# Fitting a nanobody to the charged helices and exposed strand of a STAS domain

A surface that sets positive charges beside an exposed strand edge and nonpolar rings asks a binder to match charge, backbone geometry and shape at once. The site considered here, on a STAS domain-containing protein from Streptomycetaceae, poses this problem to a nanobody. All structures and binding effects described are computed, not measured.

Target sequence: MTAPAPVTGGLIHSVTRDPQARTTVVRLHGELDVLTASELIPSLLGLAGEGDHELVLDLSAVGFCDSSGANAFLQVNRRLAAGTRLLLRGVSRQPAKVLRLLGLHRTVPCEFAPPARP

Starting nanobody: QVQLQESGGGLVQAGGSLRLSCAASGSTSSIYSMGWYRQAPGKEREFVAGIARDGMTSYADSVKGRFTISRDNAKNTVYLQMNSLKPEDTAVYYCAVALKDDEDLPFFDERGMDYWGQGTQVTVSS

Here is the predicted structure of the unmutated complex.
Amino acid sequence: MTAPAPVTGGLIHSVTRDPQARTTVVRLHGELDVLTASELIPSLLGLAGEGDHELVLDLSAVGFCDSSGANAFLQVNRRLAAGTRLLLRGVSRQPAKVLRLLGLHRTVPCEFAPPARP
Amino acid sequence: QVQLQESGGGLVQAGGSLRLSCAASGSTSSIYSMGWYRQAPGKEREFVAGIARDGMTSYADSVKGRFTISRDNAKNTVYLQMNSLKPEDTAVYYCAVALKDDEDLPFFDERGMDYWGQGTQVTVSS
């Protein structure tokens, strides 16, 4: 039996685990909208349930995020196991605008993309 | 006009720590963001860390996990806590402020900085 491909196909680009630091880094690629965000939530929660202290979402390859994407991060943050922290990294201009408008940066640690070297 | 005064530089052994301060004076209510940049001899100036009015931060990859930027709004002062220092961190460290968020530029791009301090030397010996 072939399981259907996730609608988020390719949105989760890679998952890197560091058992010593109890950290999982999920690198995302593409766009976060109503279609991709709803299917991303269960995937991220499944990854975070493995005894981690920190779930890091790397958004450096995410060029678009709407309110559905931002709300997905809030839902993940609310539903993470006690003792597991969500961190957003590499947030570029457009996603940052939406996250700041919704105040997510005040409840979830966010690191914004640094300037490129000249 | 905004005037910036850096302090806290000096000589430290590798693995040590320093805390830089940047005190802003003048028309400080107009400041949108403040950042730290550094320039080593023979190299281009590079971004280190920055913090915006709403608490947004950014760090160069080379300093993540070792440096922490923070702000004391009551004193109009930004701090850079530098831990686990390495010889390659040796540079003149500059504070800079932007009066607005120029959305045509990357976050904390030096081209968007309106005022600069005079710099403080940090030297990390092996």

Numbering runs sequentially along each chain rather than by an antibody scheme. The target presents R93, K97, R100 and H105 on helices, C110 to F112 on a strand, and P114 and P115 in the following loop. Every swap is made in the nanobody, and each mutant is compared with the working design, the best so far.

## CDR loops at the helical arginines

Mutant 1 changes D to S at positions 54 and 102 and L to A at position 105, and is predicted to weaken binding greatly. In the starting design, CDR2 residue D54 forms a salt bridge with target R100, while CDR3 residues D102 and L105 hydrogen-bond to target R93 through their backbones. The mutant has no reliable pose. Removing two acids near a basic surface may contribute, but the swaps cannot be separated.

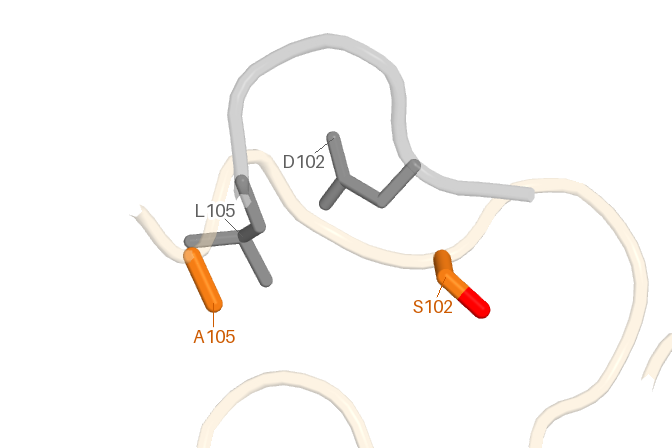
L to A at position 105 and D to S at position 102 are overlaid on the earlier pose, with old side chains gray, new ones orange, and no target residue (otherwise blue) near enough to draw. The close-ups each come from a single predicted structure, whose polar contacts are dashed; the discussion ignores those that don't recur across predictions.

With D to N at position 54 and L to R at position 105, mutant 2 underperforms in silico. Asparagine neutralizes a partner of target R100, and arginine adds positive charge where the backbone meets target R93. A poorer charge match is plausible, although the new contacts are uncertain.

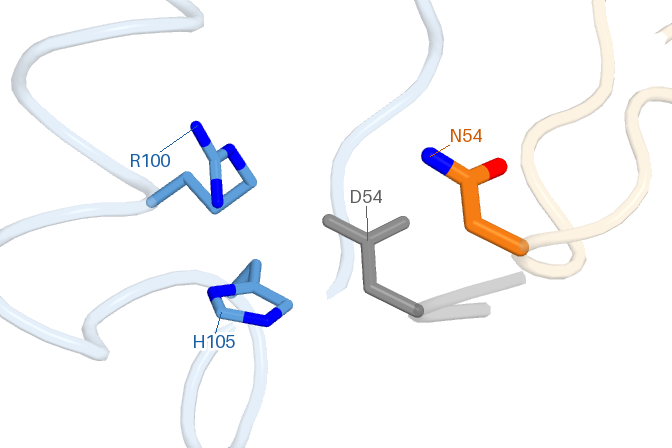
D to N at position 54 is shown with target R100 and H105.

Mutant 3 combines D to N at position 54, T to W at position 57 and F to N at position 107, and is expected to be a weaker binder. Binder T57 ordinarily pairs backbone to backbone with target F112, while F107 in CDR3 rests against target S92, R93, A96 and F112. Losing that ring along with an acid could explain the decline, but no dependable pose confirms this.

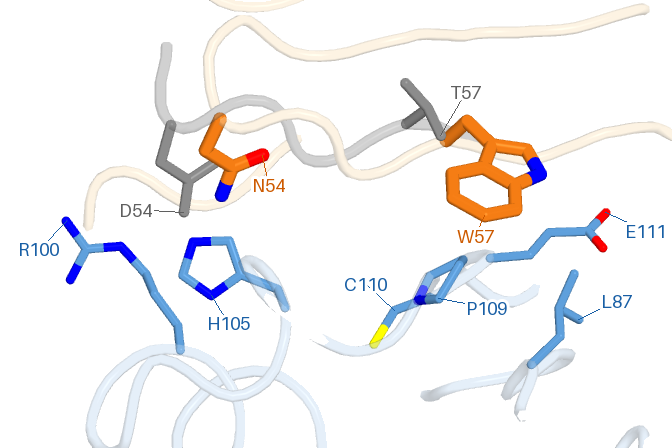
T to W at position 57 and D to N at position 54 appear with target R100, H105, C110 and E111.

Swapping Y to W at position 32, S to E at position 58 and F to E at position 107 is predicted to destabilize the complex severely. Binder Y32, in CDR1, hydrogen-bonds to target R100, and binder S58 to the backbone of target F112. Mutant 4 cannot be placed with confidence, perhaps because two new carboxylates would have to shed water beside that target phenylalanine.

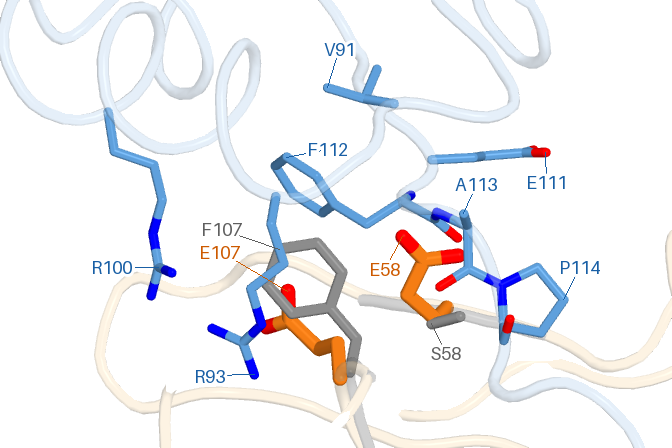
F to E at position 107 and S to E at position 58 are overlaid on the earlier pose near target R93, E111 and F112.

## The strand edge and adjoining proline loop

Mutant 5, with D to W at position 54 and T to L at position 57, performs about the same in silico and is not retained. Binder W54 only grazes target R100, which also loses its contacts with binder Y32 and M56. Binder L57 keeps the backbone bond to target F112. The salt bridge from position 54 thus appears dispensable in this combination, which cautions against blaming it alone for the earlier declines.

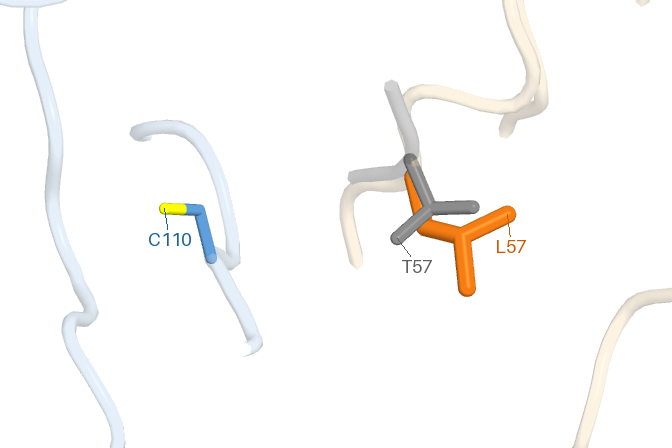
T to L at position 57 is shown beside target C110.

Mutant 6 changes D to Q at position 102 and F to M at position 108, and is predicted to strengthen binding. It becomes the working design. Binder Q102 preserves the backbone bond to target R93, and M108, like its predecessor, merely brushes target P115. Elsewhere, binder D54 gains a hydrogen bond to target H105, while F107 loses its packing against target S92, R93 and A96. These mixed changes do not clearly explain the gain.

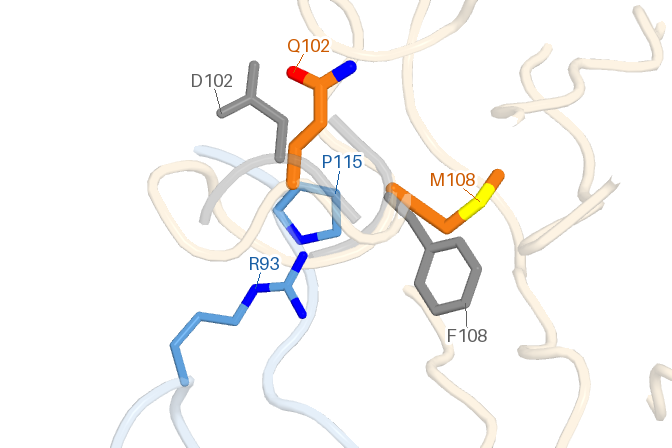
D to Q at position 102 and F to M at position 108 appear with target R93 and P115.

Carrying T to F at position 57, Y to S at position 59 and E to N at position 103, mutant 7 underperforms by a wide margin in silico. Binder Y59 has only marginal contact with target E111 and P114, whereas E103 forms a salt bridge with target K97. With no settled pose, both the lost charge and a disturbed CDR2 strand remain possible causes.

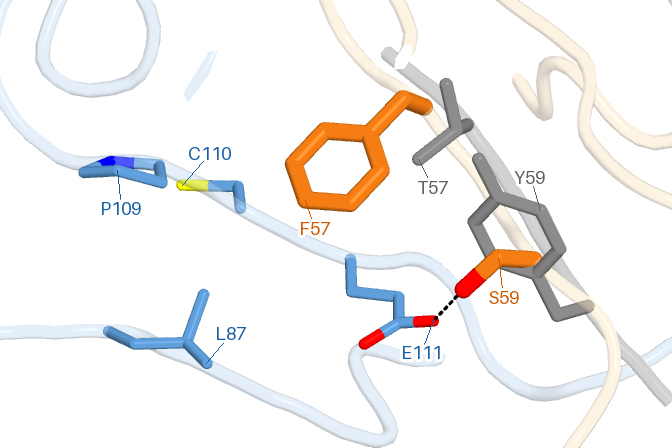
T to F at position 57 and Y to S at position 59 appear with target L87, P109, C110 and E111.

Mutant 8 swaps M to Y at position 56, Y to M at position 59 and L to E at position 105, and is expected to be a much weaker binder. Binder M56 spans helix and strand, touching target R100, H105 and C110 to F112. A rigid ring may fit that space less well than flexible methionine, though the mutant's placement is unresolved and the other swaps may matter.

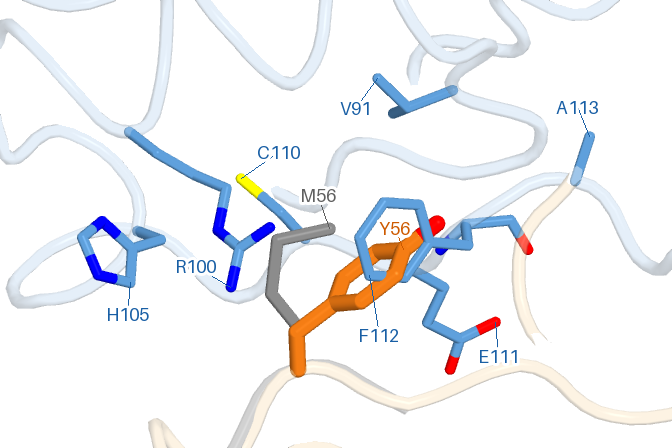
M to Y at position 56 is overlaid on the earlier pose among target V91, R100, H105 and F112.

In mutant 9, D to T at position 101, P to Y at position 106 and F to P at position 107 are together predicted to weaken binding sharply. Binder D101 pairs with target R93 and R100, P106 lies against target P115, and F107 meets target F112. No reliable pose emerges. The swaps remove a charge partner and shift a proline, which may reshape CDR3.

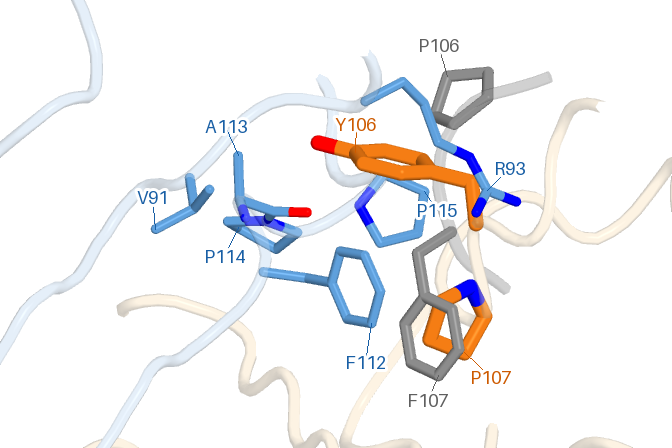
P to Y at position 106 and F to P at position 107 are overlaid on the earlier pose near target R93, F112 and P115.

Mutant 10 has D to P at position 54 and S to I at position 58, a pair predicted to destabilize the complex greatly. Neither new side chain can supply the polar bonds that binder D54 makes to target R100 and H105, or S58 to target F112. The new geometry is uncertain, but proline may strain CDR2 and branched isoleucine may crowd the strand.

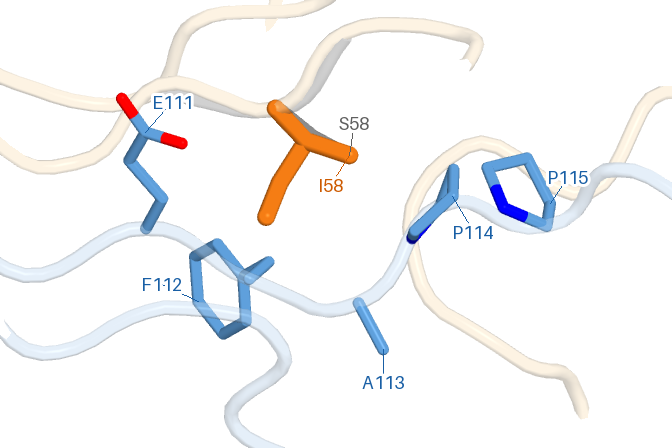
S to I at position 58 is overlaid on the earlier pose beside target E111 to P115.

With Y to L at position 32, D to N at position 101 and D to Y at position 109, mutant 11 underperforms heavily in silico. It gives up the hydroxyl that can bond to target R100, the charge shared by target R93 and R100, and an acid on the fringe of target P115. Poorer pairing with the arginines is a reasonable inference, without a trustworthy pose to test it.

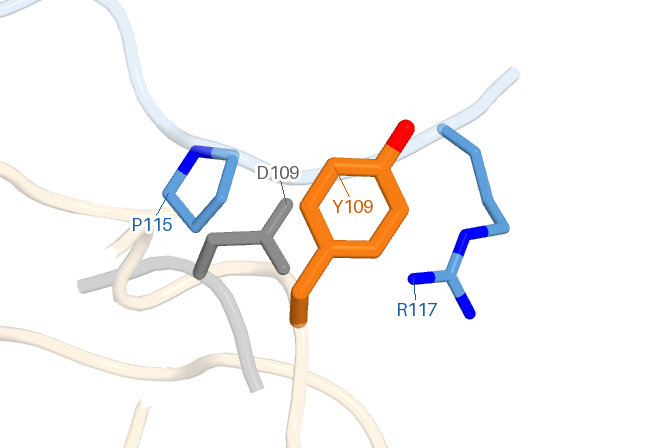
D to Y at position 109 is overlaid on the earlier pose near target P115 and R117.

Changing T to S at position 57 and S to G at position 58 leaves predicted binding essentially unchanged, so mutant 12 is not carried forward. Binder S57 maintains the backbone pairing with target F112. Glycine gives up serine's hydrogen bond and packing there, while binder M56 gains contact with target V91. Small residues appear tolerated along this stretch.

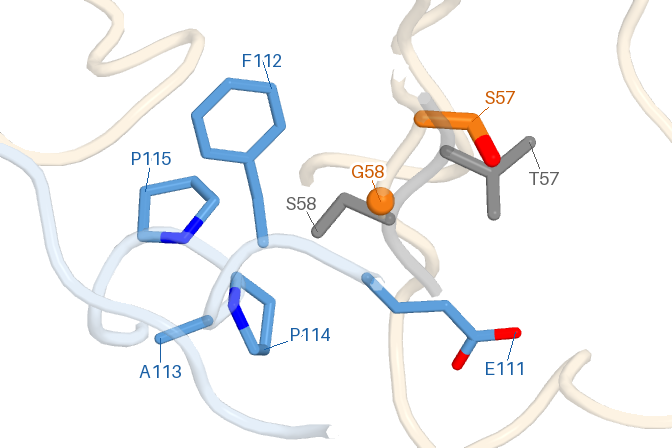
T to S at position 57 and S to G at position 58 appear beside target E111 to P115.

## CDR3 along the basic helix

Mutant 13 introduces E to W at position 103, L to Q at position 105 and D to M at position 109, and is expected to be a far weaker binder. Two acids disappear, including the partner of target K97. Glutamine could in principle keep the backbone bond to target R93, but the model is too uncertain to show whether it does.

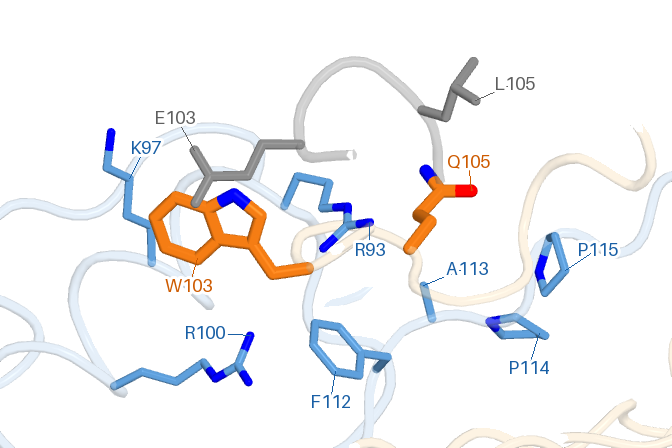
E to W at position 103 and L to Q at position 105 are overlaid on the earlier pose near target R93, K97 and R100.

For mutant 14, E to K at position 103 and P to T at position 106 are predicted to weaken binding substantially. Lysine puts a like charge where glutamate pairs with target K97, and threonine replaces the ring resting on target P115. Repulsion or a looser loop could be responsible, as no well-defined complex distinguishes them.

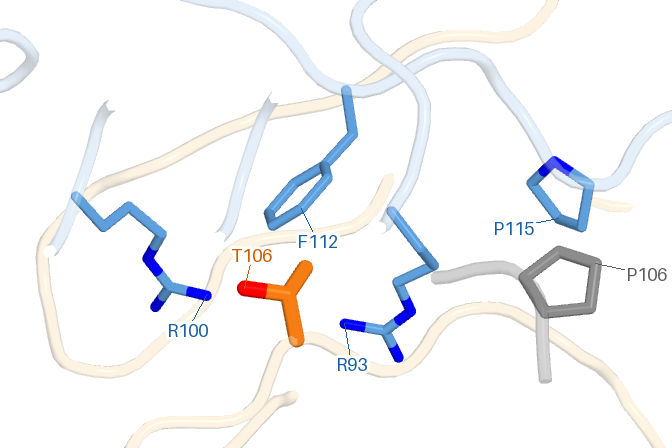
P to T at position 106 is overlaid on the earlier pose with target R93, R100, F112 and P115.

Mutant 15 combines S to M at position 58, E to Y at position 103 and F to L at position 107, and greatly underperforms in silico. It alters two side chains touching target F112 and removes the salt bridge to target K97. Its own contacts are unresolved, so packing and charge may both contribute.

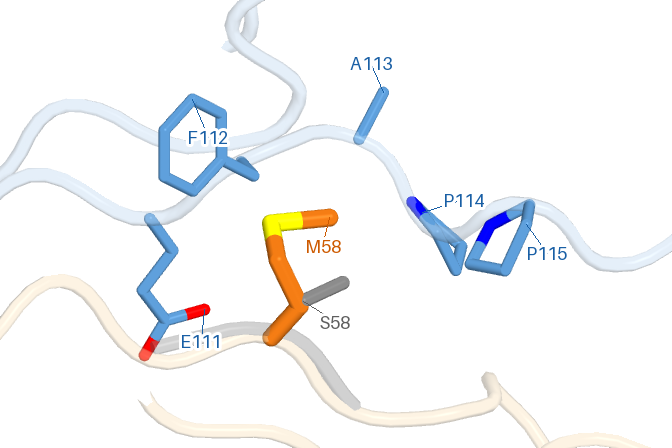
S to M at position 58 is overlaid on the earlier pose beside target E111 to P115.

## Around target F112

Mutant 16 swaps A to F at position 52, S to G at position 58 and M back to F at position 108, and is predicted to stabilize the complex. It becomes the working design. Where alanine scarcely reaches target R100, binder F52 in CDR2 packs against both R100 and target F112. Binder G58 hardly contacts F112, but F108 and framework F47 now meet it, and M56 reaches target V91.

In exchange, binder D101 loses its bridge to target R100, M56 leaves target H105, and D54 trades its hydrogen bond to H105 for a backbone-mediated one. Glycine may make room for an aromatic cluster around target F112. It brings no gain in mutant 12, so the credit belongs to the combination.

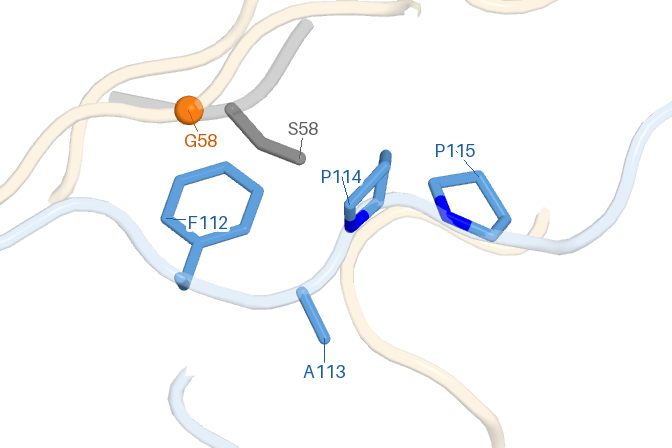
S to G at position 58 is shown with target F112 to P115.

With G to F at position 50 and G to N at position 58, mutant 17 is expected to be a much weaker binder. Both glycines only skim target F112. Binder N58 adds packing against target E111 and F112 and a hydrogen bond to the latter's backbone, while F50 finds no steady partner. Binder D54 and F108 also gain contacts, but F47 loses target F112, P114 and P115. The added bulk probably displaces this framework packing, at a cost the new contacts do not repay.

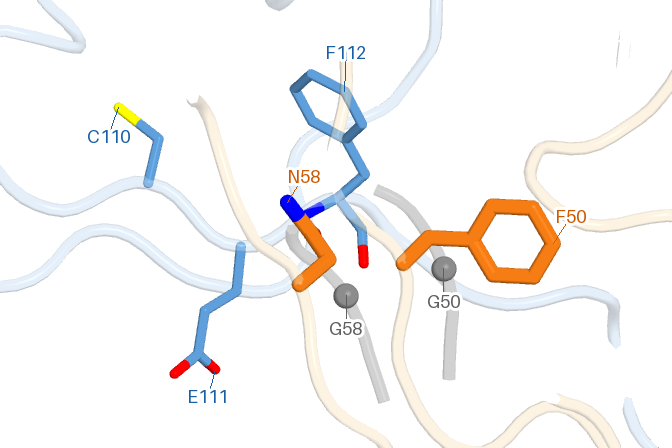
G to N at position 58 and G to F at position 50 appear with target C110, E111 and F112.

In mutant 18, F to D at position 52 and F to L at position 107 are predicted to destabilize the complex severely. Both binder rings touch target F112 in the working design, where F107 again also meets target S92, R93 and A96. Dismantling the aromatic cluster is a likely cause, although the mutant lacks a reliable pose.

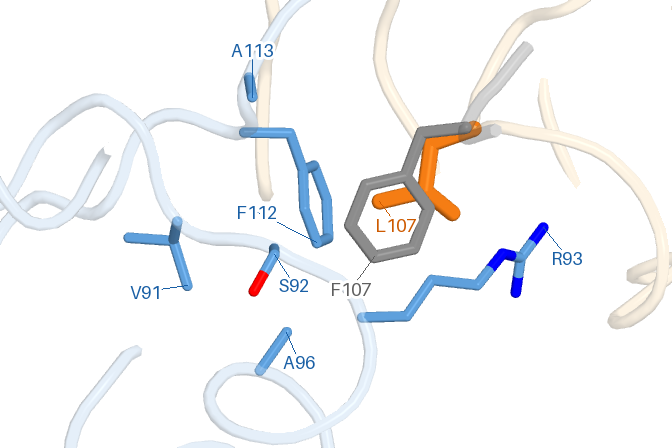
F to L at position 107 is shown with target S92, R93, A96 and F112.

## The whole interface

The best design overall is mutant 16, which far outperforms the start in silico, with a moderately confident predicted interface. It carries A to F at position 52, S to G at position 58 and D to Q at position 102.

Final nanobody: QVQLQESGGGLVQAGGSLRLSCAASGSTSSIYSMGWYRQAPGKEREFVAGIFRDGMTGYADSVKGRFTISRDNAKNTVYLQMNSLKPEDTAVYYCAVALKDQEDLPFFDERGMDYWGQGTQVTVSS

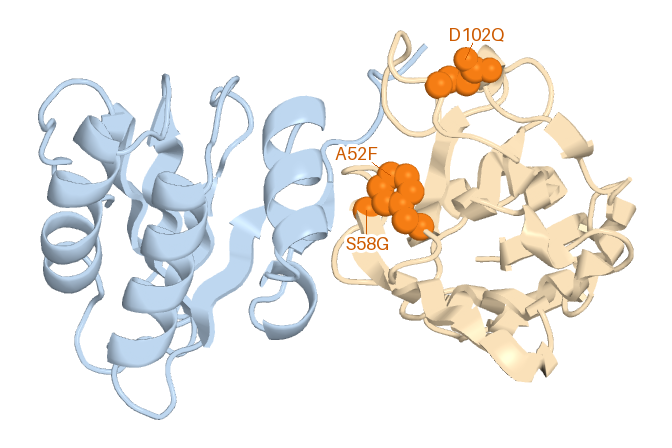
The final complex shows the target in pale blue and the binder in pale orange, with side chains that differ from the start as orange spheres.

The predictions favor aromatic side chains at binder positions 47, 52, 107 and 108 around target F112, with flexible M56 between helix and strand and P106 against target P115. Around this core, they favor polar partners for the arginines: binder Y32 and D54 for target R100, and D101 for target R93, although D54 is replaceable in one combination. Binder positions 57, 102 and 105 bond through their backbones, and positions 50 and 58 appear best kept small.

The predictions disfavor crowding the strand, removing the central rings, moving prolines and adding positive charge opposite the basic helix. Every mutant lacking binder E103 also underperforms, although its bridge to target K97 is absent from the final model. Because all mutants combine swaps, these preferences for individual positions remain inferences.